# Fitting a minibinder to a plasmid stabilization protein

A tyrosine sits on a strand of our target, a plasmid stabilization system protein from Hyphomicrobiales. Beside it, helices offer a hydrophobic patch bordered by charged residues.

The target sequence: MRTLRYTPRSVAQIDRALAYVAAESPRGASNIRARVLTILTMLRERPAAGRPTSRALVRRVVVTPYPYVLDYRVTATEIVVLRFRPAARRPPN

The starting 75-residue binder: MKEIVEFIAKTGSEKASKYFDKLPPEGLAYLVRYLKKEAAKKSKDSGKYGLALLILESYLIDNPELKKKVEEALE

Nothing here is measured: every structure and every effect on binding is a prediction. Each variant mutates the parent, meaning the best binder so far, and is compared with it.

## 1. K42R+K48D

The binder's Lys42, in a loop, rests against target Pro26, while Lys48 in helix 4 forms a salt bridge with target Asp15. What does K42R+K48D do to the strength of the complex?

It is predicted to weaken it. Arg42 adds hydrogen bonds to the target backbone at Ala23 and Glu24, but Asp48 puts a negative charge beside Asp15. Repulsion may outweigh the new bonds, though neither mutation is tested alone.

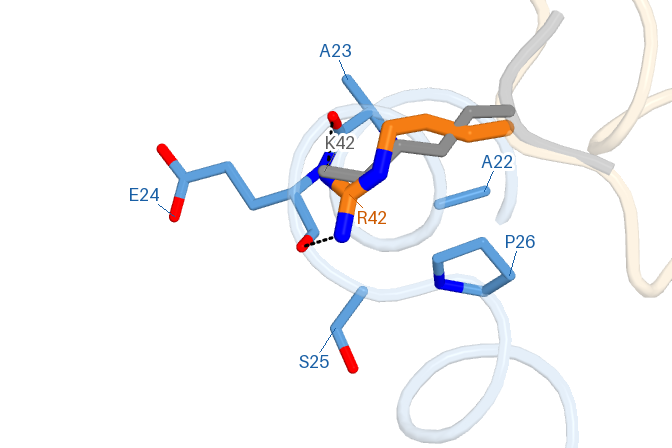
K42R near target Ala23, Glu24 and Pro26, with the old side chain gray, the new one orange and target residues blue. Dashes in these pictures mark polar contacts in a single prediction; a bond that most other predictions lack is treated as absent in the text.

## 2. E57D+D62E

On binder helix 4, Glu57 pairs with target Arg33 and touches Leu37. Binder Asp62 pairs with target Arg44, touches Thr3 and Leu4, and hydrogen-bonds to Leu4's backbone. Should E57D+D62E bind worse than the parent?

No, it is expected to bind about as well. Both salt bridges disappear, but both negative charges and the backbone bond remain, suggesting that exact pairing is dispensable.

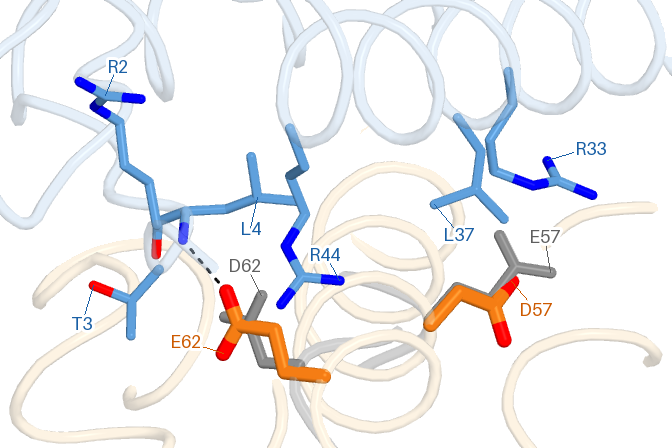
E57D+D62E with target Leu4, Arg33, Leu37 and Arg44.

## 3. I61L

Ile61, also on binder helix 4, contacts target Leu37 and Arg44. How should we characterise the effect of I61L?

As neutral, according to the prediction. Leucine keeps the Leu37 contact and reaches target Leu4, so this spot seems to accept different hydrophobic shapes.

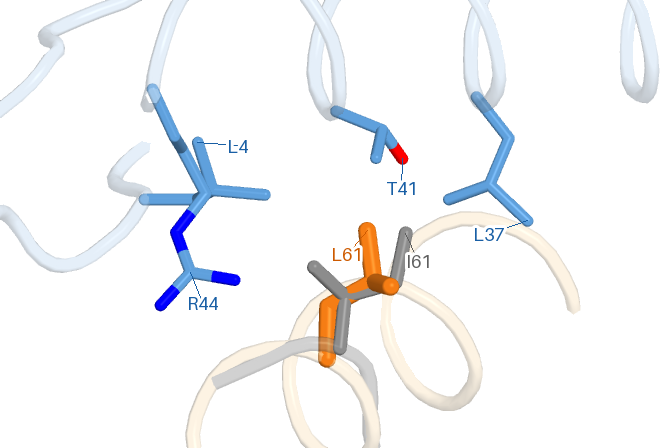
I61L among target Leu4, Leu37, Thr41 and Arg44.

## 4. G47M

Gly47 in binder helix 4 just grazes target Asp15, Leu18, Ala19 and Ala22. Would G47M bind any differently from the parent?

Yes, far more weakly in the model. Methionine presses against Ala19, and binder Ser58 loses contact with target Leu4. Glycine probably allows a close approach between helices that a long side chain obstructs.

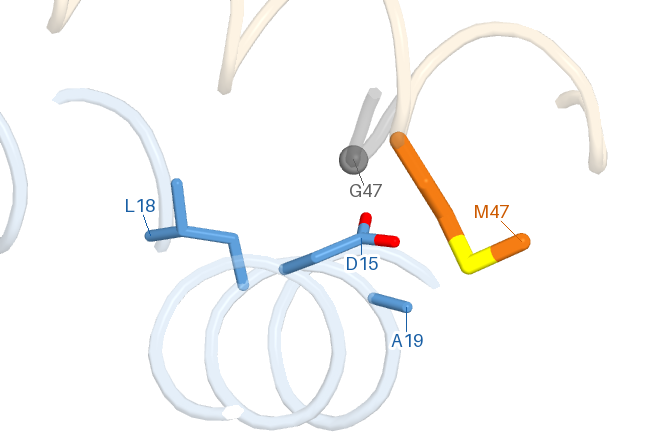
G47M facing target Asp15, Leu18 and Ala19.

## 5. I61L+D62T

The binder's Ile61 touches target Leu37 and Arg44, and its Asp62 bonds to target Leu4 and Arg44. What does I61L+D62T do to the complex?

Nothing notable to its predicted strength. Leu61 meets target Leu4, Leu40, Thr41 and Arg44. Thr62 gives up the salt bridge and hydrogen bond but lies against Thr3, Leu4 and Arg44, so packing may compensate.

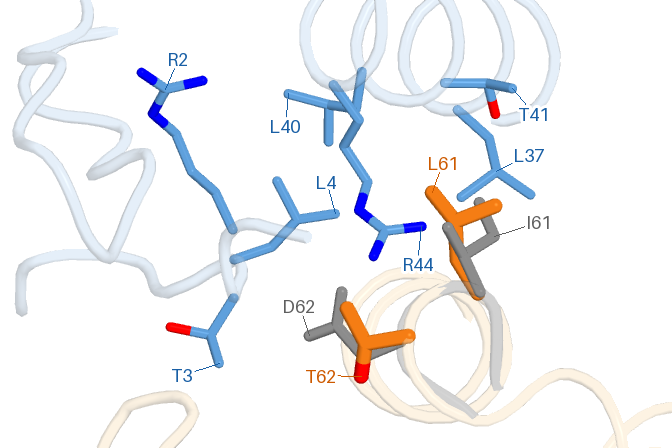
I61L+D62T with target Thr3, Leu4, Leu40, Thr41 and Arg44.

## 6. D62S

Binder Asp62 links to both the target's Leu4 backbone and its Arg44 side chain. Should D62S bind worse than the parent?

No, computed binding is much the same. Serine keeps the backbone bond, and binder Ile61 gains contacts with target Leu4 and Thr41. The Arg44 salt bridge again looks optional.

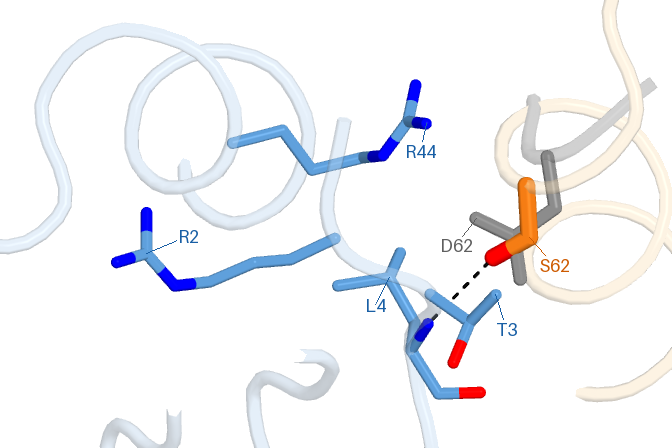
D62S beside target Thr3, Leu4 and Arg44.

## 7. L60I

Leu60 lies on binder helix 4 without consistently touching the target. What kind of effect does L60I have?

A neutral one, with predicted binding unaltered. Isoleucine makes no lasting contact either, which may explain the tolerance, although neighbouring Ile61 shifts its packing from target Arg44 to Leu4.

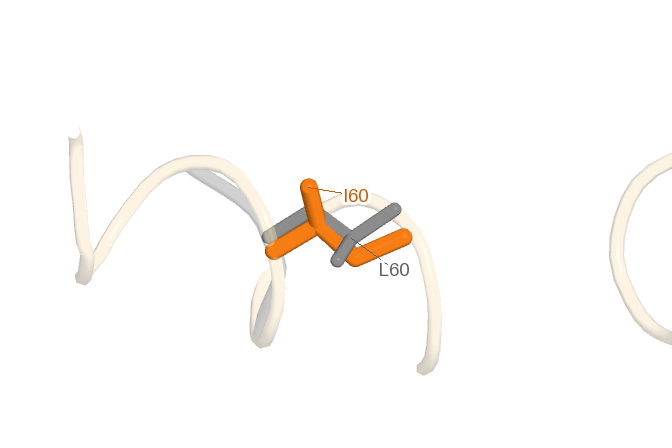
L60I, with no target residue close enough to draw.

## 8. L53A+S58E

In binder helix 4, Leu53 leans on target Arg33, while Ser58 touches target Leu4 and hydrogen-bonds to Tyr6. Would L53A+S58E bind any differently?

Yes, it is predicted to bind far more weakly. No reliable arrangement of the complex emerges, so new contacts cannot be read. Lost leucine packing or a charge forced into hydrophobic surroundings could each contribute.

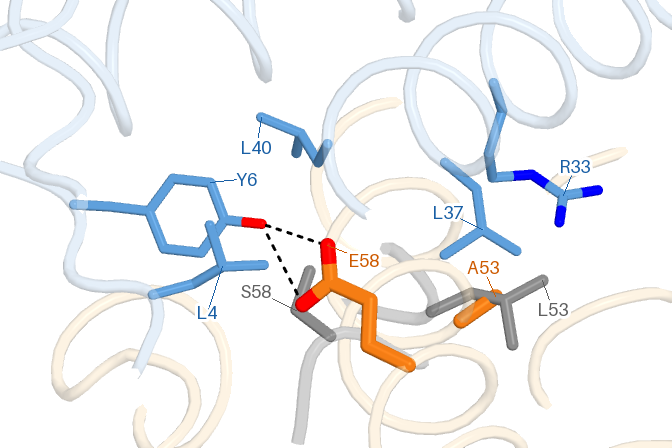
L53A+S58E with target Leu4, Tyr6 and Arg33.

## 9. K42M

The binder's loop residue Lys42 rests on target Pro26. What does K42M do to the strength of the complex?

Nothing notable in the prediction. Methionine keeps the contact, which apparently needs no positive charge.

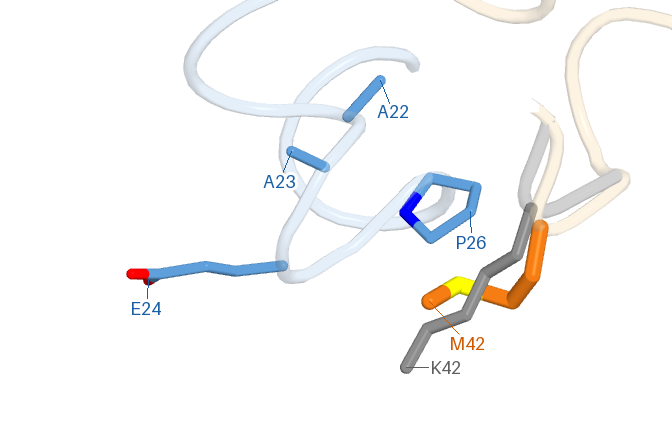
K42M near target Glu24 and Pro26.

## 10. E57I

Binder Glu57 forms a salt bridge with target Arg33 and lies against Leu37. Should E57I bind worse than the parent?

Yes, it is expected to bind far worse. Isoleucine still touches Leu37, but the bridge is gone and binder Ile61 loses its own Leu37 contact. Since the variant with aspartate here is tolerated without a bridge, losing the negative charge may matter more.

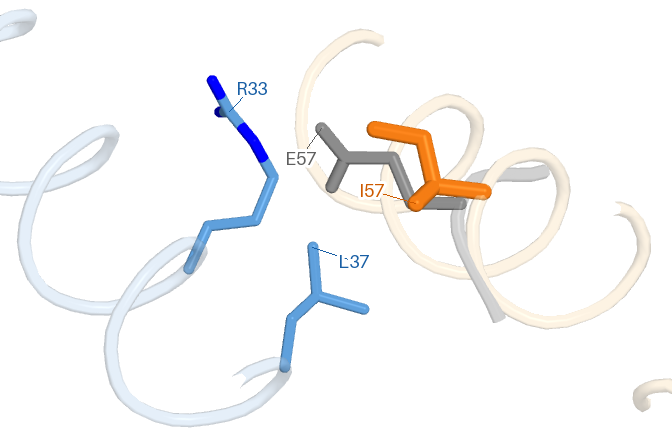
E57I beside target Arg33 and Leu37.

## 11. A52S

Ala52 in binder helix 4 has no regular target partner. How should we describe the effect of A52S?

As favourable: predicted binding improves, and this variant becomes the parent. Serine has no regular partner either. Binder Ile55 gains contact with target Tyr6, and binder Lys48 trades its salt bridge with target Asp15 for a backbone hydrogen bond. These shifts do not clearly explain the gain.

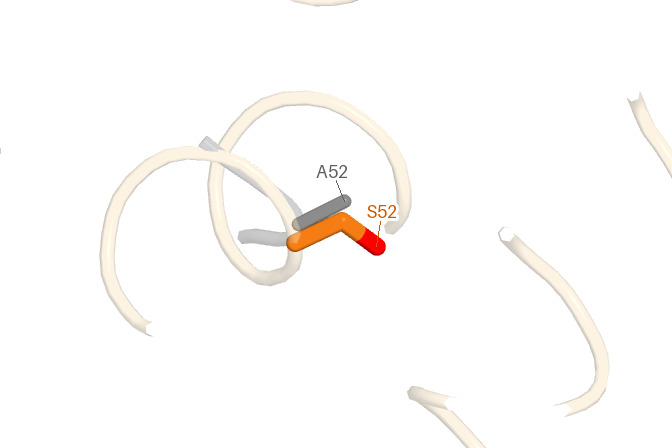
A52S, with no target residue near enough to show.

## 12. Y34E+I61V

Tyr34 in binder helix 3 makes no lasting target contact, while Ile61 touches target Leu37 and Arg44. Would Y34E+I61V bind any differently from the new parent?

Yes, more strongly in the model, and both mutations carry forward. Val61 sits against target Thr41 and Arg44, and binder Lys48 regains its salt bridge. The smaller valine may settle better, but its effect cannot be separated from that of Glu34.

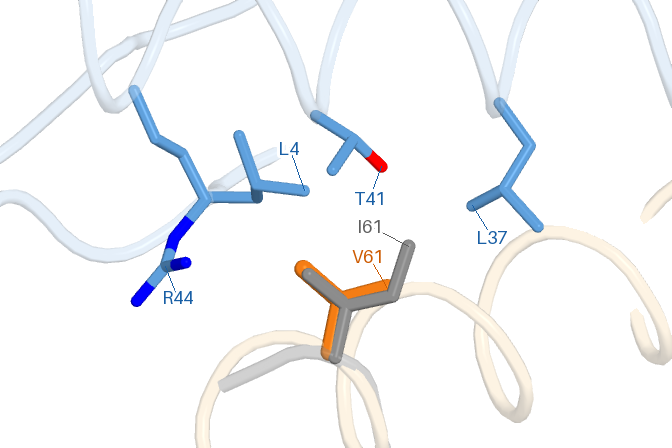
I61V among target Leu4, Leu37, Thr41 and Arg44.

## 13. S58T

Binder Ser58 nestles against target Leu4 and Tyr6, hydrogen-bonding to the latter. What does S58T do to the complex?

Its computed strength hardly changes. Threonine preserves those contacts, presumably because it is also small and carries a hydroxyl. The parent keeps serine.

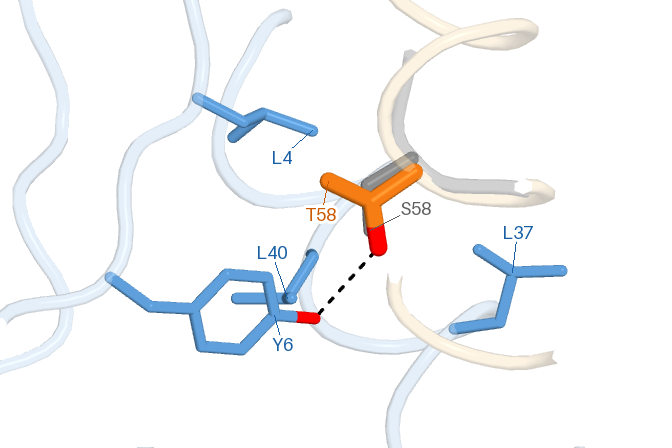
S58T beside target Leu4 and Tyr6.

## 14. D62P

Binder Asp62 touches target Thr3 and bonds to Leu4 and Arg44. Should D62P bind worse than the parent?

Yes, predicted binding is worse. Proline retains only the Thr3 contact. The tolerated glutamate, threonine and serine all keep some link to Leu4, so losing it may matter, as may proline's tendency to distort helices.

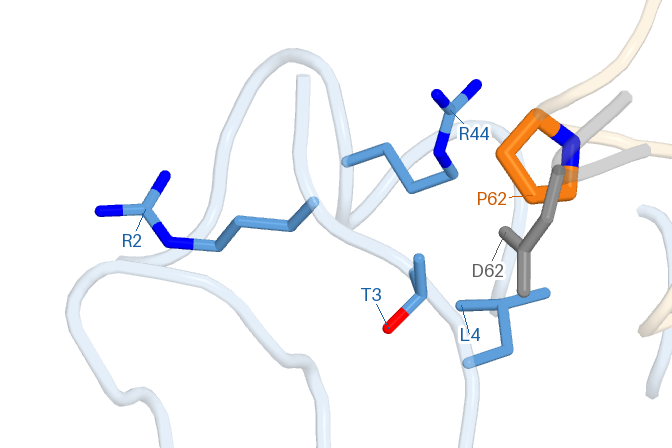
D62P with target Thr3, Leu4 and Arg44.

## 15. E57Q

The parent's Glu57 still pairs with target Arg33 and touches Leu37. What kind of effect does E57Q have?

An unfavourable one: modelled binding suffers. Glutamine keeps the Leu37 contact but cannot form the salt bridge. Because it nearly matches glutamate in size, this strengthens the case for a negative charge near Arg33.

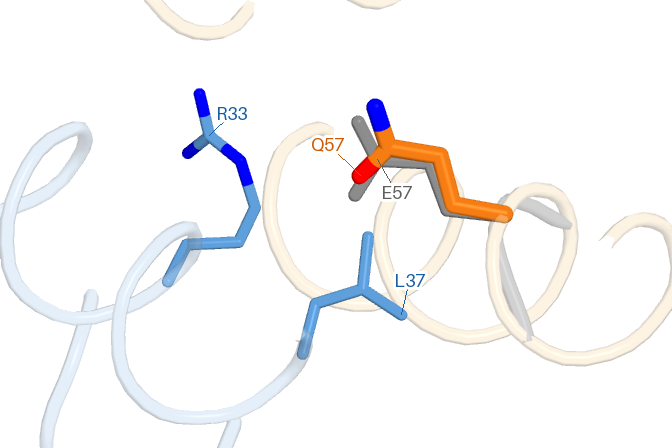
E57Q next to target Arg33 and Leu37.

## 16. S58R

Binder Ser58 fits against target Leu4 and bonds to Tyr6. Would S58R bind any differently?

Yes, weaker binding is predicted. Arginine leaves Tyr6, reaches target Leu37 and Leu40, and hydrogen-bonds to Thr41, bringing its charge close to Arg44. Binder Ser13 loses its bond to Tyr6, and binder Lys48 and Leu51 lose interactions with target Asp15. Bulk and repulsion probably unsettle the wider interface.

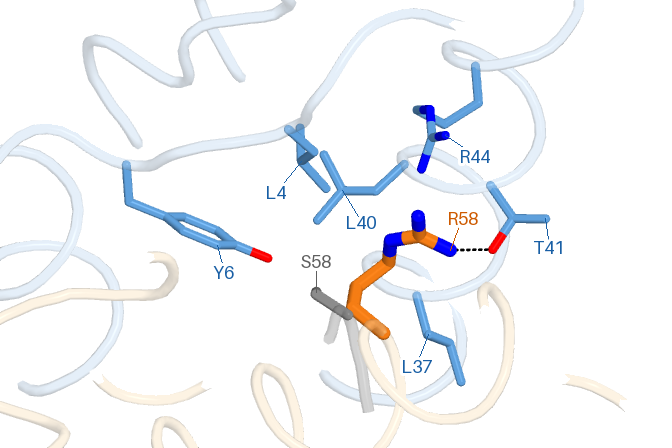
S58R among target Tyr6, Leu37, Leu40, Thr41 and Arg44.

## 17. T11N

Thr11 in binder helix 1 only brushes target Pro8. What does T11N do to the strength of the complex?

It is predicted to strengthen it, so the mutation joins the parent. Asparagine makes no consistent target contact, and binder Glu14 now lies near the like-charged target Glu78. The contacts leave this gain unexplained.

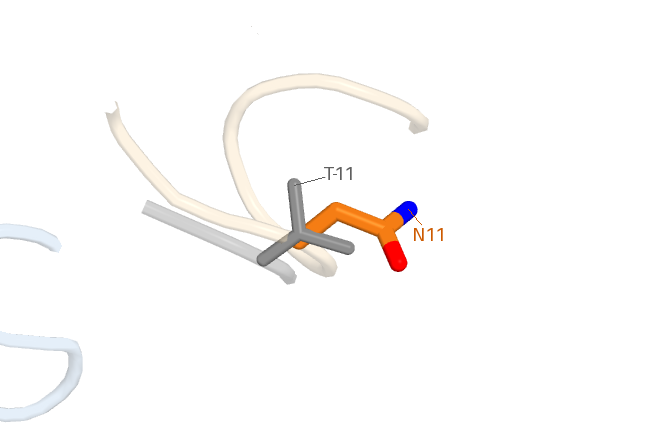
T11N, with no target residue within drawing distance.

## 18. E14D+S46A

Glu14 in binder helix 2 pairs with target Arg5 and sits near Glu78, while Ser46 in helix 4 skims target Ala19 and Ala22. Should E14D+S46A bind worse than the parent?

No, about the same is expected, and the parent stays. Asp14 keeps the salt bridge and avoids Glu78 but loses packing against Arg5, changes that may cancel. Ala46 only grazes Ala22.

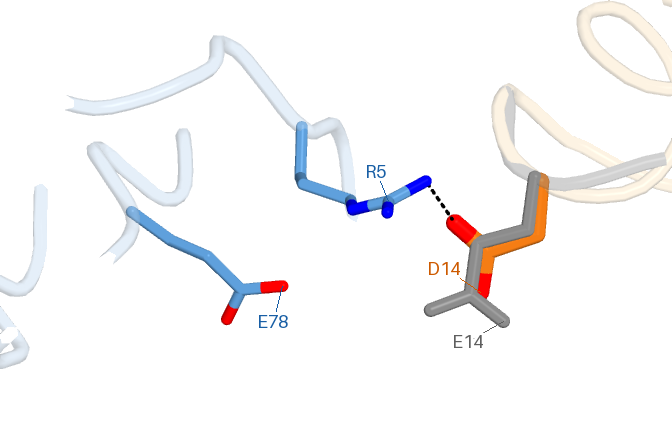
E14D with target Arg5 and Glu78.

## What this target wants

The best design carries T11N+Y34E+A52S+I61V. Its interface is modelled with confidence, and it is predicted to bind far better than the starting binder.

Its sequence: MKEIVEFIAKNGSEKASKYFDKLPPEGLAYLVRELKKEAAKKSKDSGKYGLSLLILESYLVDNPELKKKVEEALE

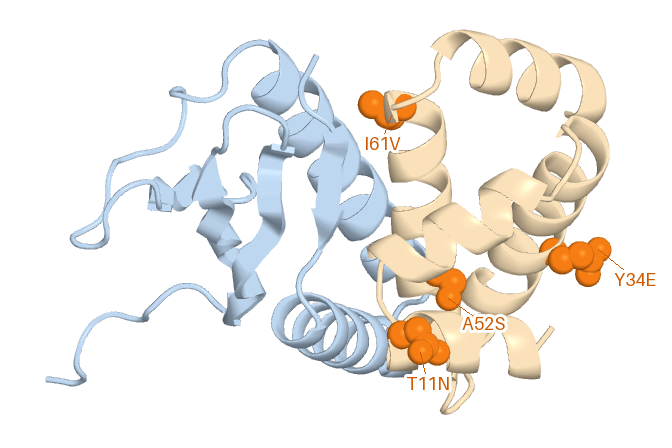
The whole final complex, with the target pale blue, the binder pale orange and side chains that differ from the start as orange spheres.

The predictions favor a binder that lays helix 4 across the target's hydrophobic patch. Binder Leu51 covers target Val11 and Ile14, binder Leu54 reaches target Tyr6, Ile14, Val36 and Leu37, and binder Ile55 meets Tyr6, though none of the three is tested by mutation. Around them, binder Ser13 bonds to the Tyr6 backbone, and binder Glu14 and Lys48 pair with target Arg5 and Asp15.

Along helix 4, the predictions favor glycine at 47, a negative charge at 57, a small hydroxyl side chain at 58, an aliphatic one at 61, and a polar one at 62 that stays in touch with target Leu4. They disfavor a long side chain at 47, a large charged one at 58, a neutral one at 57, proline at 62 and probably an acid at 48. Positions outside the contact surface deserve attention too, since Asn11 and Ser52 each improve predicted binding without consistently touching the target.